Student: Let me begin with the surface the binder covers. The target is the NIF system FeS cluster assembly NifU N-terminal domain-containing protein from unclassified Candidatus Rokubacteria, and the covered patch combines an exposed strand, nearby helices and a few loops. The binder is a 64-residue minibinder. Here are the two sequences.
Target: MMREPDGVGEGEYPECMDLARVYLRVRRGRVVEARFQSYGCGPTIATSSAGTELITGAPLEELVELSSARVERAVGGLPEDRAHAAEVVSAAIRAAARDALGRMGRT
Starting binder: SKFYMEKDHSKSAEEVIEAMLRGYEEIRKEVEESGDPDDIKELELLRYYMNKAINFIREKRKNQ

Backbone model:
Amino acid sequence: MMREPDGVGEGEYPECMDLARVYLRVRRGRVVEARFQSYGCGPTIATSSAGTELITGAPLEELVELSSARVERAVGGLPEDRAHAAEVVSAAIRAAARDALGRMGRT
Amino acid sequence: SKFYMEKDHSKSAEEVIEAMLRGYEEIRKEVEESGDPDDIKELELLRYYMNKAINFIREKRKNQ
């Protein structure tokens, strides 16, 4: 958990109930800190760790459309029956980025 | 066969990796106490992909 985050997002895989929640701290439109809470299989836990590292330093605008394939590459690829780990984590990141952009008072 | 982890982050790669390994160790202890074969298999996957994540962190931070 992060005290007073600038953005928060969740991803979920309904079939297996894996969940990731991502917290962002943002400065000048870039992620300066990312944290996660994750409940899921081993690959989902590990992918959450890699995913939060992947996005640290990145501009928010790039994260709104972050693909599951990009997250999957961060752990060197995933077998087909574990691809949900990247789906869950990328969904949480996209949601957190959208939340952060929303909070910044855009329109 | 599900695990829980949250990462308490710091600035250096060493500190991030240490936190990840501490989280892994907590899960390992719970799995070994239960002895559940499905959890043991899942722990092996966690270990494998955690090492992949650690390698990623090291490589990314090396280029900063």
How does the binder sit on that patch?

Tutor: The binder's first strand, F3 to K7, runs along the target's strand, sharing backbone hydrogen bonds with F36, S38 and G40. Its second helix lies over a mostly nonpolar surface: G42, P43, I45, A50, L54, A74, V75 and L78 on the target. Charged pairs sit around this: binder K2 with target D18, binder E42 with target R82, and binder K60 and R61 with target E53. The first helix mostly faces away. Both the structures and the verdicts we discuss are computed from models of the complex; nothing here is measured.

Student: Take the mutant A13E/E26K/A53V. A13 and E26 are on the first helix and have no steady contact with the target. A53 is on the second helix, against the target's A50. What happens?

Tutor: The mutant is computed to be favorable, so it becomes the incumbent. V53 now reaches the target's A46 and S49 as well as A50, while E13 and K26 still touch nothing steadily. Elsewhere, K2 loses M17 and K52 loses V75. Valine's extra nonpolar bulk probably suits this patch, but three substitutions came together, so none earns the credit alone.

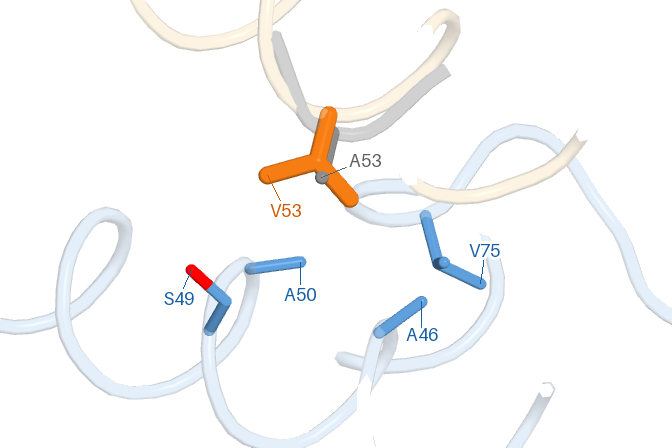
The A53V substitution, with the old side chain in gray, the new one in orange and target residues A46, S49, A50 and V75 in blue. Throughout, dashed lines are the polar contacts of just the one model drawn; the text goes by what most predictions agree on, which may be fewer bonds.

Student: On that incumbent, consider E6M/L46E/Y49R. E6, on the strand, hydrogen-bonds to the target's Q37 and the backbone of M1. On the second helix, L46 packs against G42 and I45, and Y49 against P43, V75 and L78.

Tutor: By the model, this mutant is much less likely to bind, and the incumbent stays. The prediction doesn't settle on a reliable arrangement, so no new contacts can be read. A plausible reason is that L46E puts a charge where the target offers nonpolar I45, though the trio can't be separated.

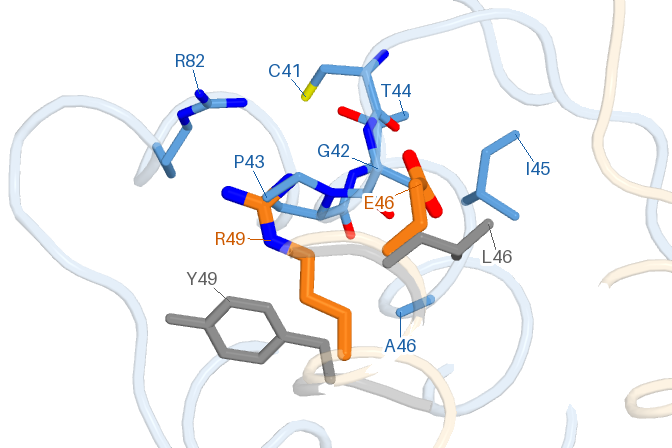
Y49R and L46E laid onto the earlier design's pose, near target residues G42, P43, I45 and R82.

Student: Next is H9Y/V53A/F56L. H9, in the loop after the strand, packs on the target's E33 and R35. V53 covers A46, S49 and A50, and F56 covers E53, L54 and A74.

Tutor: It is computed to be strongly unfavorable, so the incumbent is kept. Y9 only grazes R35, A53 keeps just A50, and L56 shifts to A74 and V75. K60 also loses its salt bridge with the target's E53, although K7 gains one there. The smaller side chains at 53 and 56 probably cover less of the nonpolar surface; how the loss divides among the three is unknown.

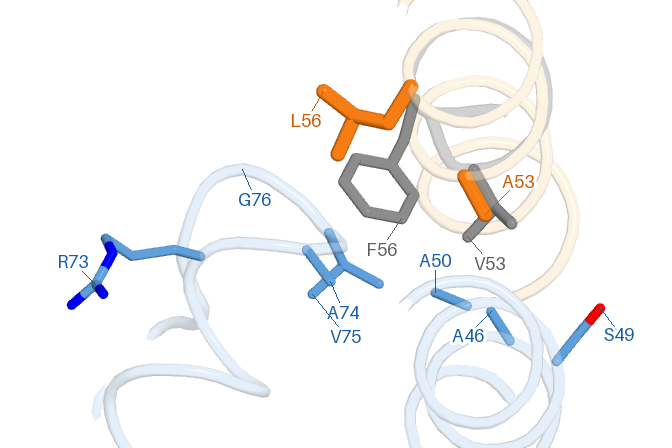
F56L and V53A beside target residues A46, S49, A50, A74 and V75.

Student: What about F3H/Y4D/E42I? F3 pairs with G40 through its backbone and packs on G42. Y4 hydrogen-bonds to Q37 and lies on S38 and Y39. E42 packs on C41 and G42, hydrogen-bonds to G42's backbone and forms a salt bridge with R82.

Tutor: The model rates this mutant far less likely to bind, and it is not carried forward. Again there is no dependable pose to read. Y4D may matter because it swaps a broad aromatic ring for a short charged side chain, but the set doesn't isolate it.

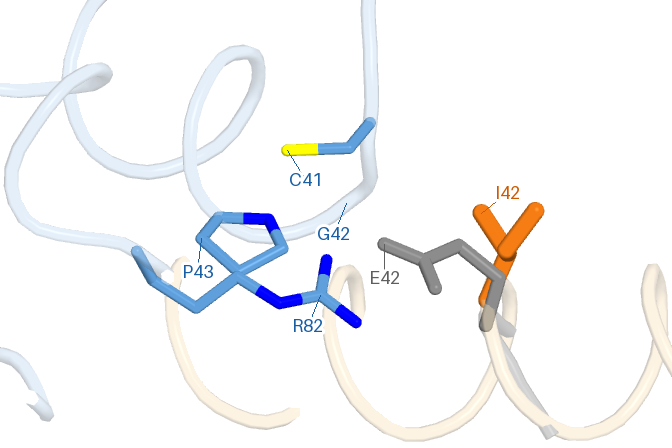
E42I laid onto the earlier design's pose, near target residues C41, G42, P43 and R82.

Student: Now a single substitution, K60Y. K60 is near the end of the second helix, where it forms a salt bridge with the target's E53, packs on E53 and L54, and hydrogen-bonds to the backbone of E53 and T56.

Tutor: This one is computed to be unfavorable, plainly though not drastically, so K60 stays. Y60 packs on L54 and hydrogen-bonds to its backbone, but the salt bridge is gone. K7 picks up a salt bridge with E53, evidently without making up the difference. The likely reason is that tyrosine carries no positive charge to offer E53.

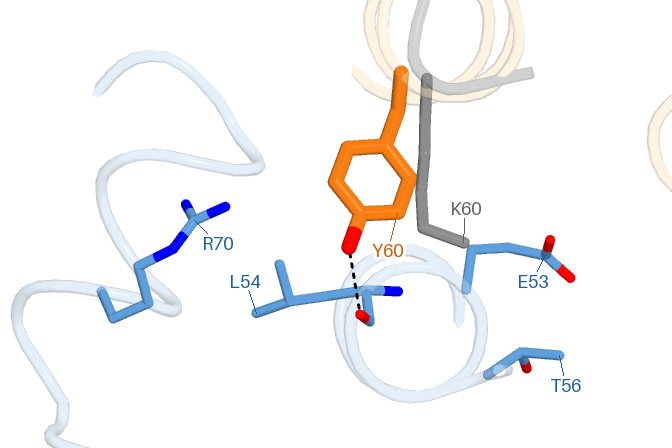
K60Y near target residues E53, L54, T56 and R70.

Student: Suppose the same lysine becomes acidic, in M5I/E42Q/K60E. M5 sits mid-strand, pairing with S38 through its backbone and packing on F36 and I45. E42 and K60 have the contacts we described.

Tutor: Binding is predicted to be far less likely, and the incumbent holds. I5 keeps the backbone pairing and I45 but loses F36. Q42 keeps only the hydrogen bond to G42's backbone, without the salt bridge to R82. E60 hardly meets E53, probably because two negative charges repel. The three effects can't be weighed separately.

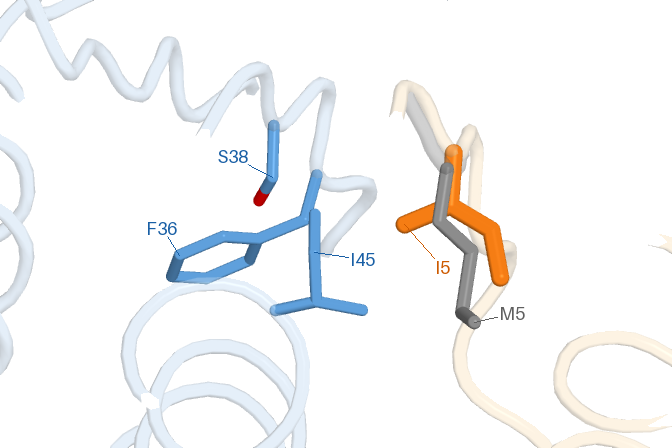
M5I facing target residues F36, S38 and I45.

Student: Then S10G/Y24F/L45I. S10, in the loop, and Y24, on the first helix, have no steady target contact. L45, on the second helix, packs on P43.

Tutor: The mutant is more likely to bind, by the model, and becomes the new incumbent. The contacts don't explain why: I45 still packs on P43, G10 and F24 touch nothing steadily, and F3 even loses G42. The gain belongs to the set as a whole.

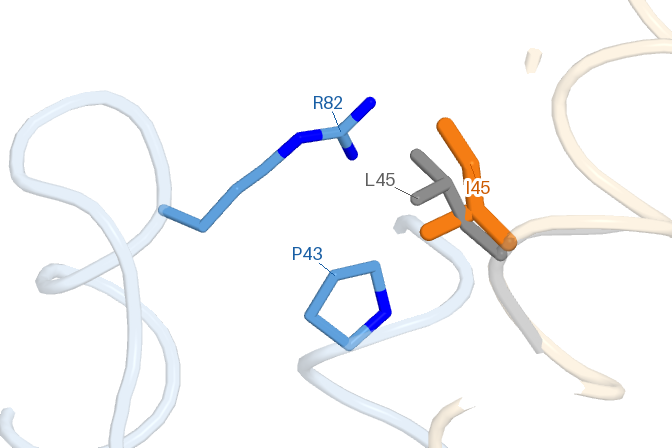
L45I near target residues P43 and R82.

Student: From there, try K2N/K7R/Y49F. K2 hydrogen-bonds to C16's backbone, packs on Y39 and G40, and forms a salt bridge with D18. K7 pairs with F36 through its backbone and packs on it. Y49 packs on P43 and L78.

Tutor: That is computed to be strongly unfavorable, and the incumbent remains. No trustworthy pose emerges. K2N removes the positive charge that faces D18, which may contribute; K7R keeps its charge and Y49F keeps its ring, yet neither can be cleared of blame.

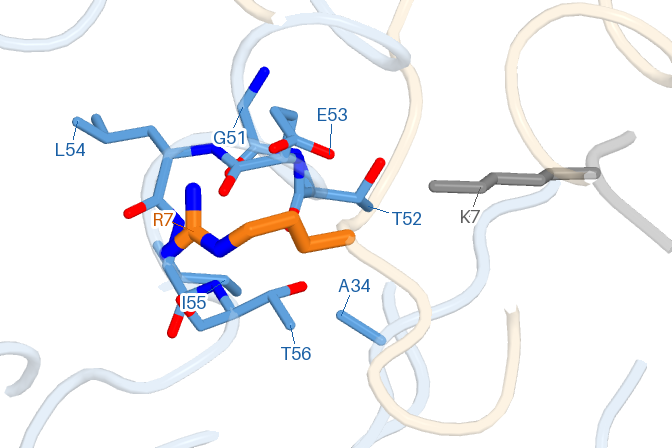
K7R laid onto the earlier design's pose, near target residues A34, T52, E53 and T56.

Student: S1I looks minor. S1 is at the very start of the chain and only brushes G40 and C41.

Tutor: Even so, the model makes this mutant far less likely to bind, and S1 is retained. I1 brushes the same two residues, and F3 even regains G42. Nothing in the contacts accounts for so large a drop.

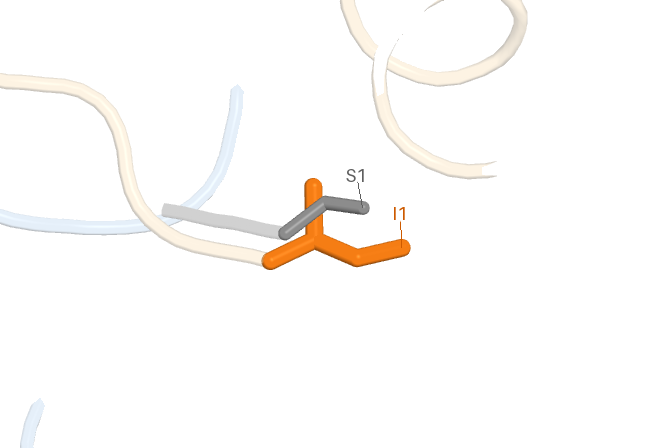
S1I at the start of the binder chain, with no target residue close enough to be drawn.

Student: What of K52I/F56I/K60E? K52 hydrogen-bonds to the backbone of G76, F56 covers E53, L54 and A74, and K60 holds E53 as before.

Tutor: The verdict is strongly unfavorable, again by computation, so nothing changes in the incumbent. I52 and I56 make only slight contact around V75 and G76, E60 has no steady contact, and V53 gives up A46 and S49 for V75. Losing the positive charge opposite E53 probably hurts, but it is mixed with the other two changes.

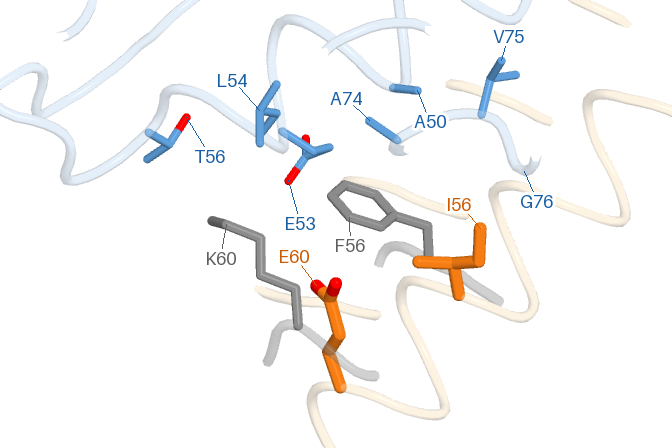
F56I and K60E near target residues E53, L54, A74, V75 and G76.

Student: And E33A, on the binder's first helix, where E33 has no steady target contact?

Tutor: It makes essentially no difference in the prediction, and the incumbent keeps E33. A33 doesn't touch the target either, which fits a position away from the interface.

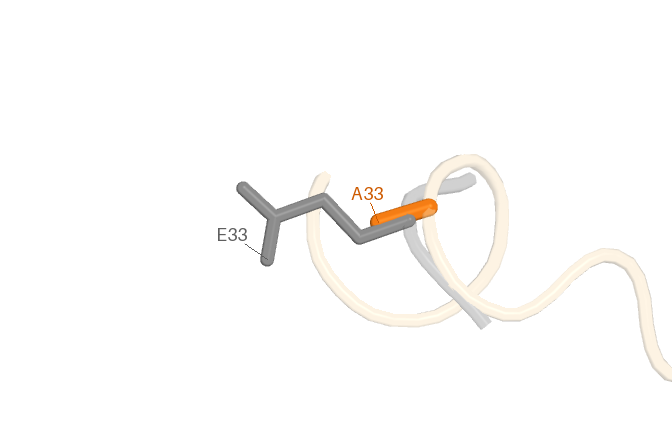
E33A on the binder's first helix, with no target residue close enough to be drawn.

Student: Next, S1D/K7E/E42K. S1 brushes G40 and C41, K7 pairs with and packs on F36, and E42 holds G42 and the salt bridge with R82.

Tutor: This mutant is computed to be about as favorable as the incumbent, which is therefore kept. E7 keeps both F36 contacts and adds a hydrogen bond to S49. K42 has no steady contact, as expected when a positive charge replaces the partner of R82. D8 and H9 gain contacts with E33, R35 and A34, while E6 loses Q37. Gains and losses may offset one another.

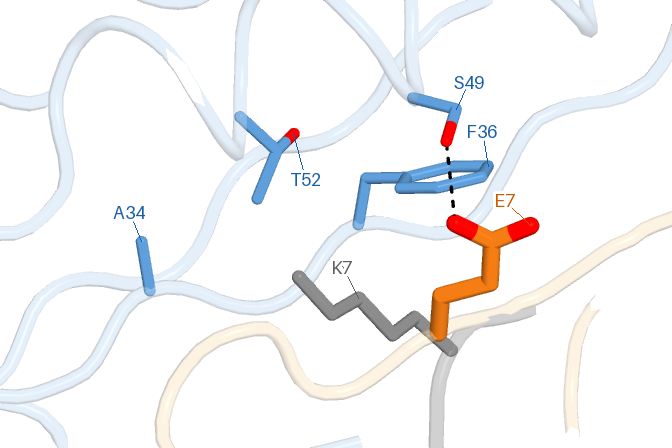
K7E near target residues A34, F36, S49 and T52.

Student: Consider E6G/H9N/F56Q. E6 hydrogen-bonds to and packs on Q37, H9 lightly touches R35, and F56 covers E53, L54 and A74.

Tutor: By the model, it is much less likely to bind, and it is dropped. There is no reliable pose. F56Q would replace an aromatic ring with a polar chain over L54 and A74, a plausible but unisolated cause.

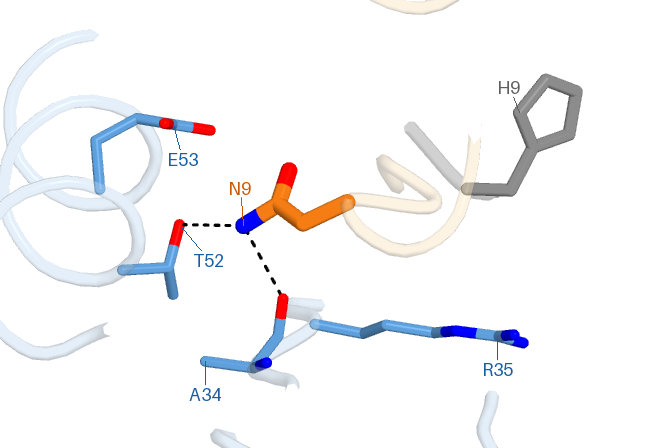
H9N near target residues A34, R35, T52 and E53.

Student: And E42P/L46T/Y49H, all on the second helix? E42 holds G42 and R82, L46 packs on G42 and I45, and Y49 packs on P43 and L78.

Tutor: Another strongly unfavorable prediction, so the incumbent stands. The new contacts can't be read with confidence. L46T puts a smaller, more polar side chain against I45, which may weaken the packing, but the other two changes share the suspicion.

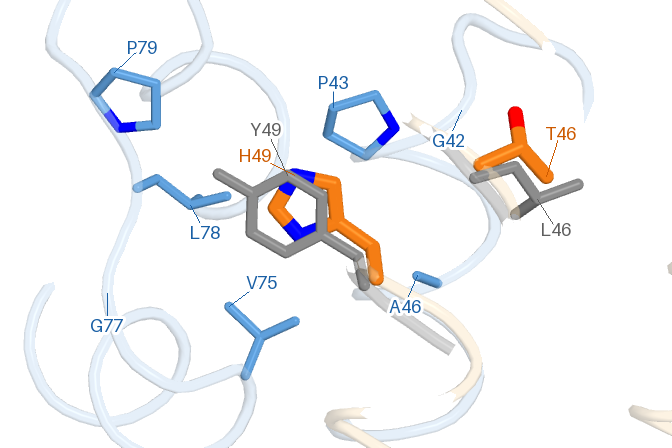
Y49H and L46T laid onto the earlier design's pose, near target residues G42, P43, V75 and L78.

Student: Now K7V alone. K7 pairs with F36 through its backbone and packs on it.

Tutor: The substitution is computed to be favorable, and K7V joins the incumbent. V7 keeps both contacts, while D8 newly packs on E33 and R35 and H9 pairs with A34 through its backbone. A nonpolar side chain probably suits F36 better than a charged one. Being a single change, it earns this gain itself.

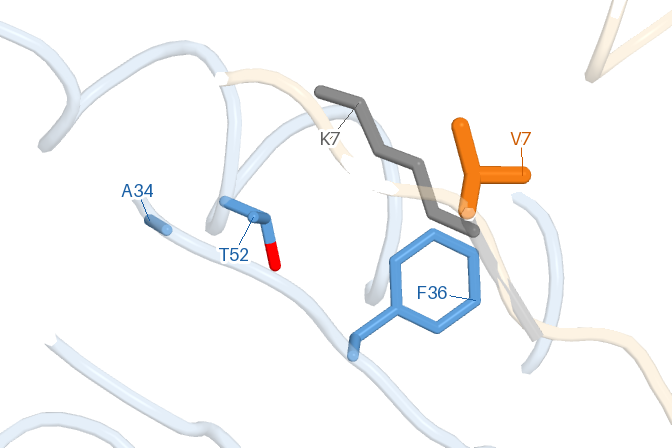
K7V near target residues A34, F36 and T52.

Student: On that design, what about E6N/H9W/F56M? E6 bonds to Q37 and M1's backbone. H9 now pairs with A34, packs on F36, S49, T52 and E53, and hydrogen-bonds to S49 and E53. F56 covers E53, L54 and A74.

Tutor: It is far less likely to bind, by the model, and is not adopted. No settled pose appears. Tryptophan is much bulkier than histidine and may not fit among so many close neighbors, though E6N and F56M could be equally responsible.

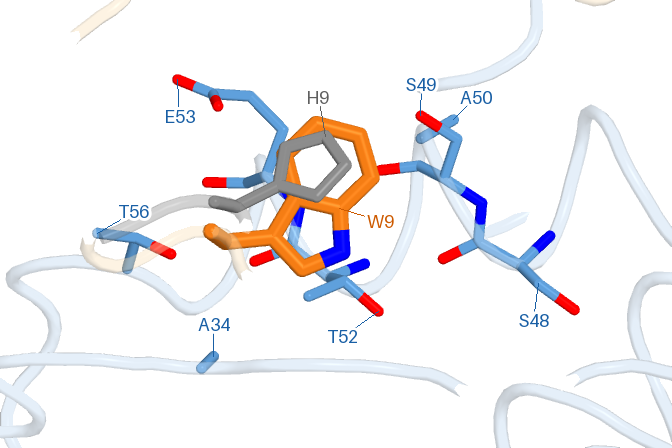
H9W laid onto the earlier design's pose, near target residues A34, S49, T52 and E53.

Student: So which design is the overall best?

Tutor: The incumbent with K7V, which also carries S10G, A13E, Y24F, E26K, L45I and A53V. It is predicted to be far more favorable than the start.
Final binder: SKFYMEVDHGKSEEEVIEAMLRGFEKIRKEVEESGDPDDIKELEILRYYMNKVINFIREKRKNQ

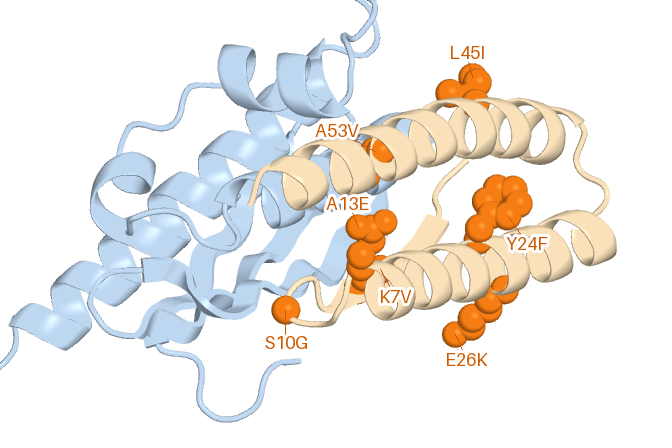
The whole final complex, with the target in pale blue, the binder in pale orange and the side chains that differ from the start as orange spheres.

Student: What does this target want from a binder, then?

Tutor: The predictions favor a strand paired with the target's F36, S38 and G40, with a nonpolar side chain at position 7; K7V is the clearest single gain. On the second helix they favor nonpolar residues facing the target: L46 on I45, V53 on A46 and A50, and F56 on L54 and A74, with Y49 over P43 and L78. Every change tried at 46, 49 and 56 sits in a strongly unfavorable set, but always with company, so these are cautious lessons. The same holds for E6 and H9.

Position 60 is firmer. It wants a positive charge facing the target's E53: tyrosine alone is unfavorable, and both sets with glutamate are strongly so. K2 probably serves D18 similarly, on thinner evidence. E42's salt bridge with R82 looks useful but not indispensable, since the set containing E42K holds level.

What to avoid, then, is acidic or polar side chains against the nonpolar patch, and losing the positive charge at 60. Be careful with S1 too: isoleucine there is strongly unfavorable for no visible reason, while aspartate is tolerated within a set. Away from the interface there is more freedom, as E33A suggests. Whether any of these designs truly binds remains unknown.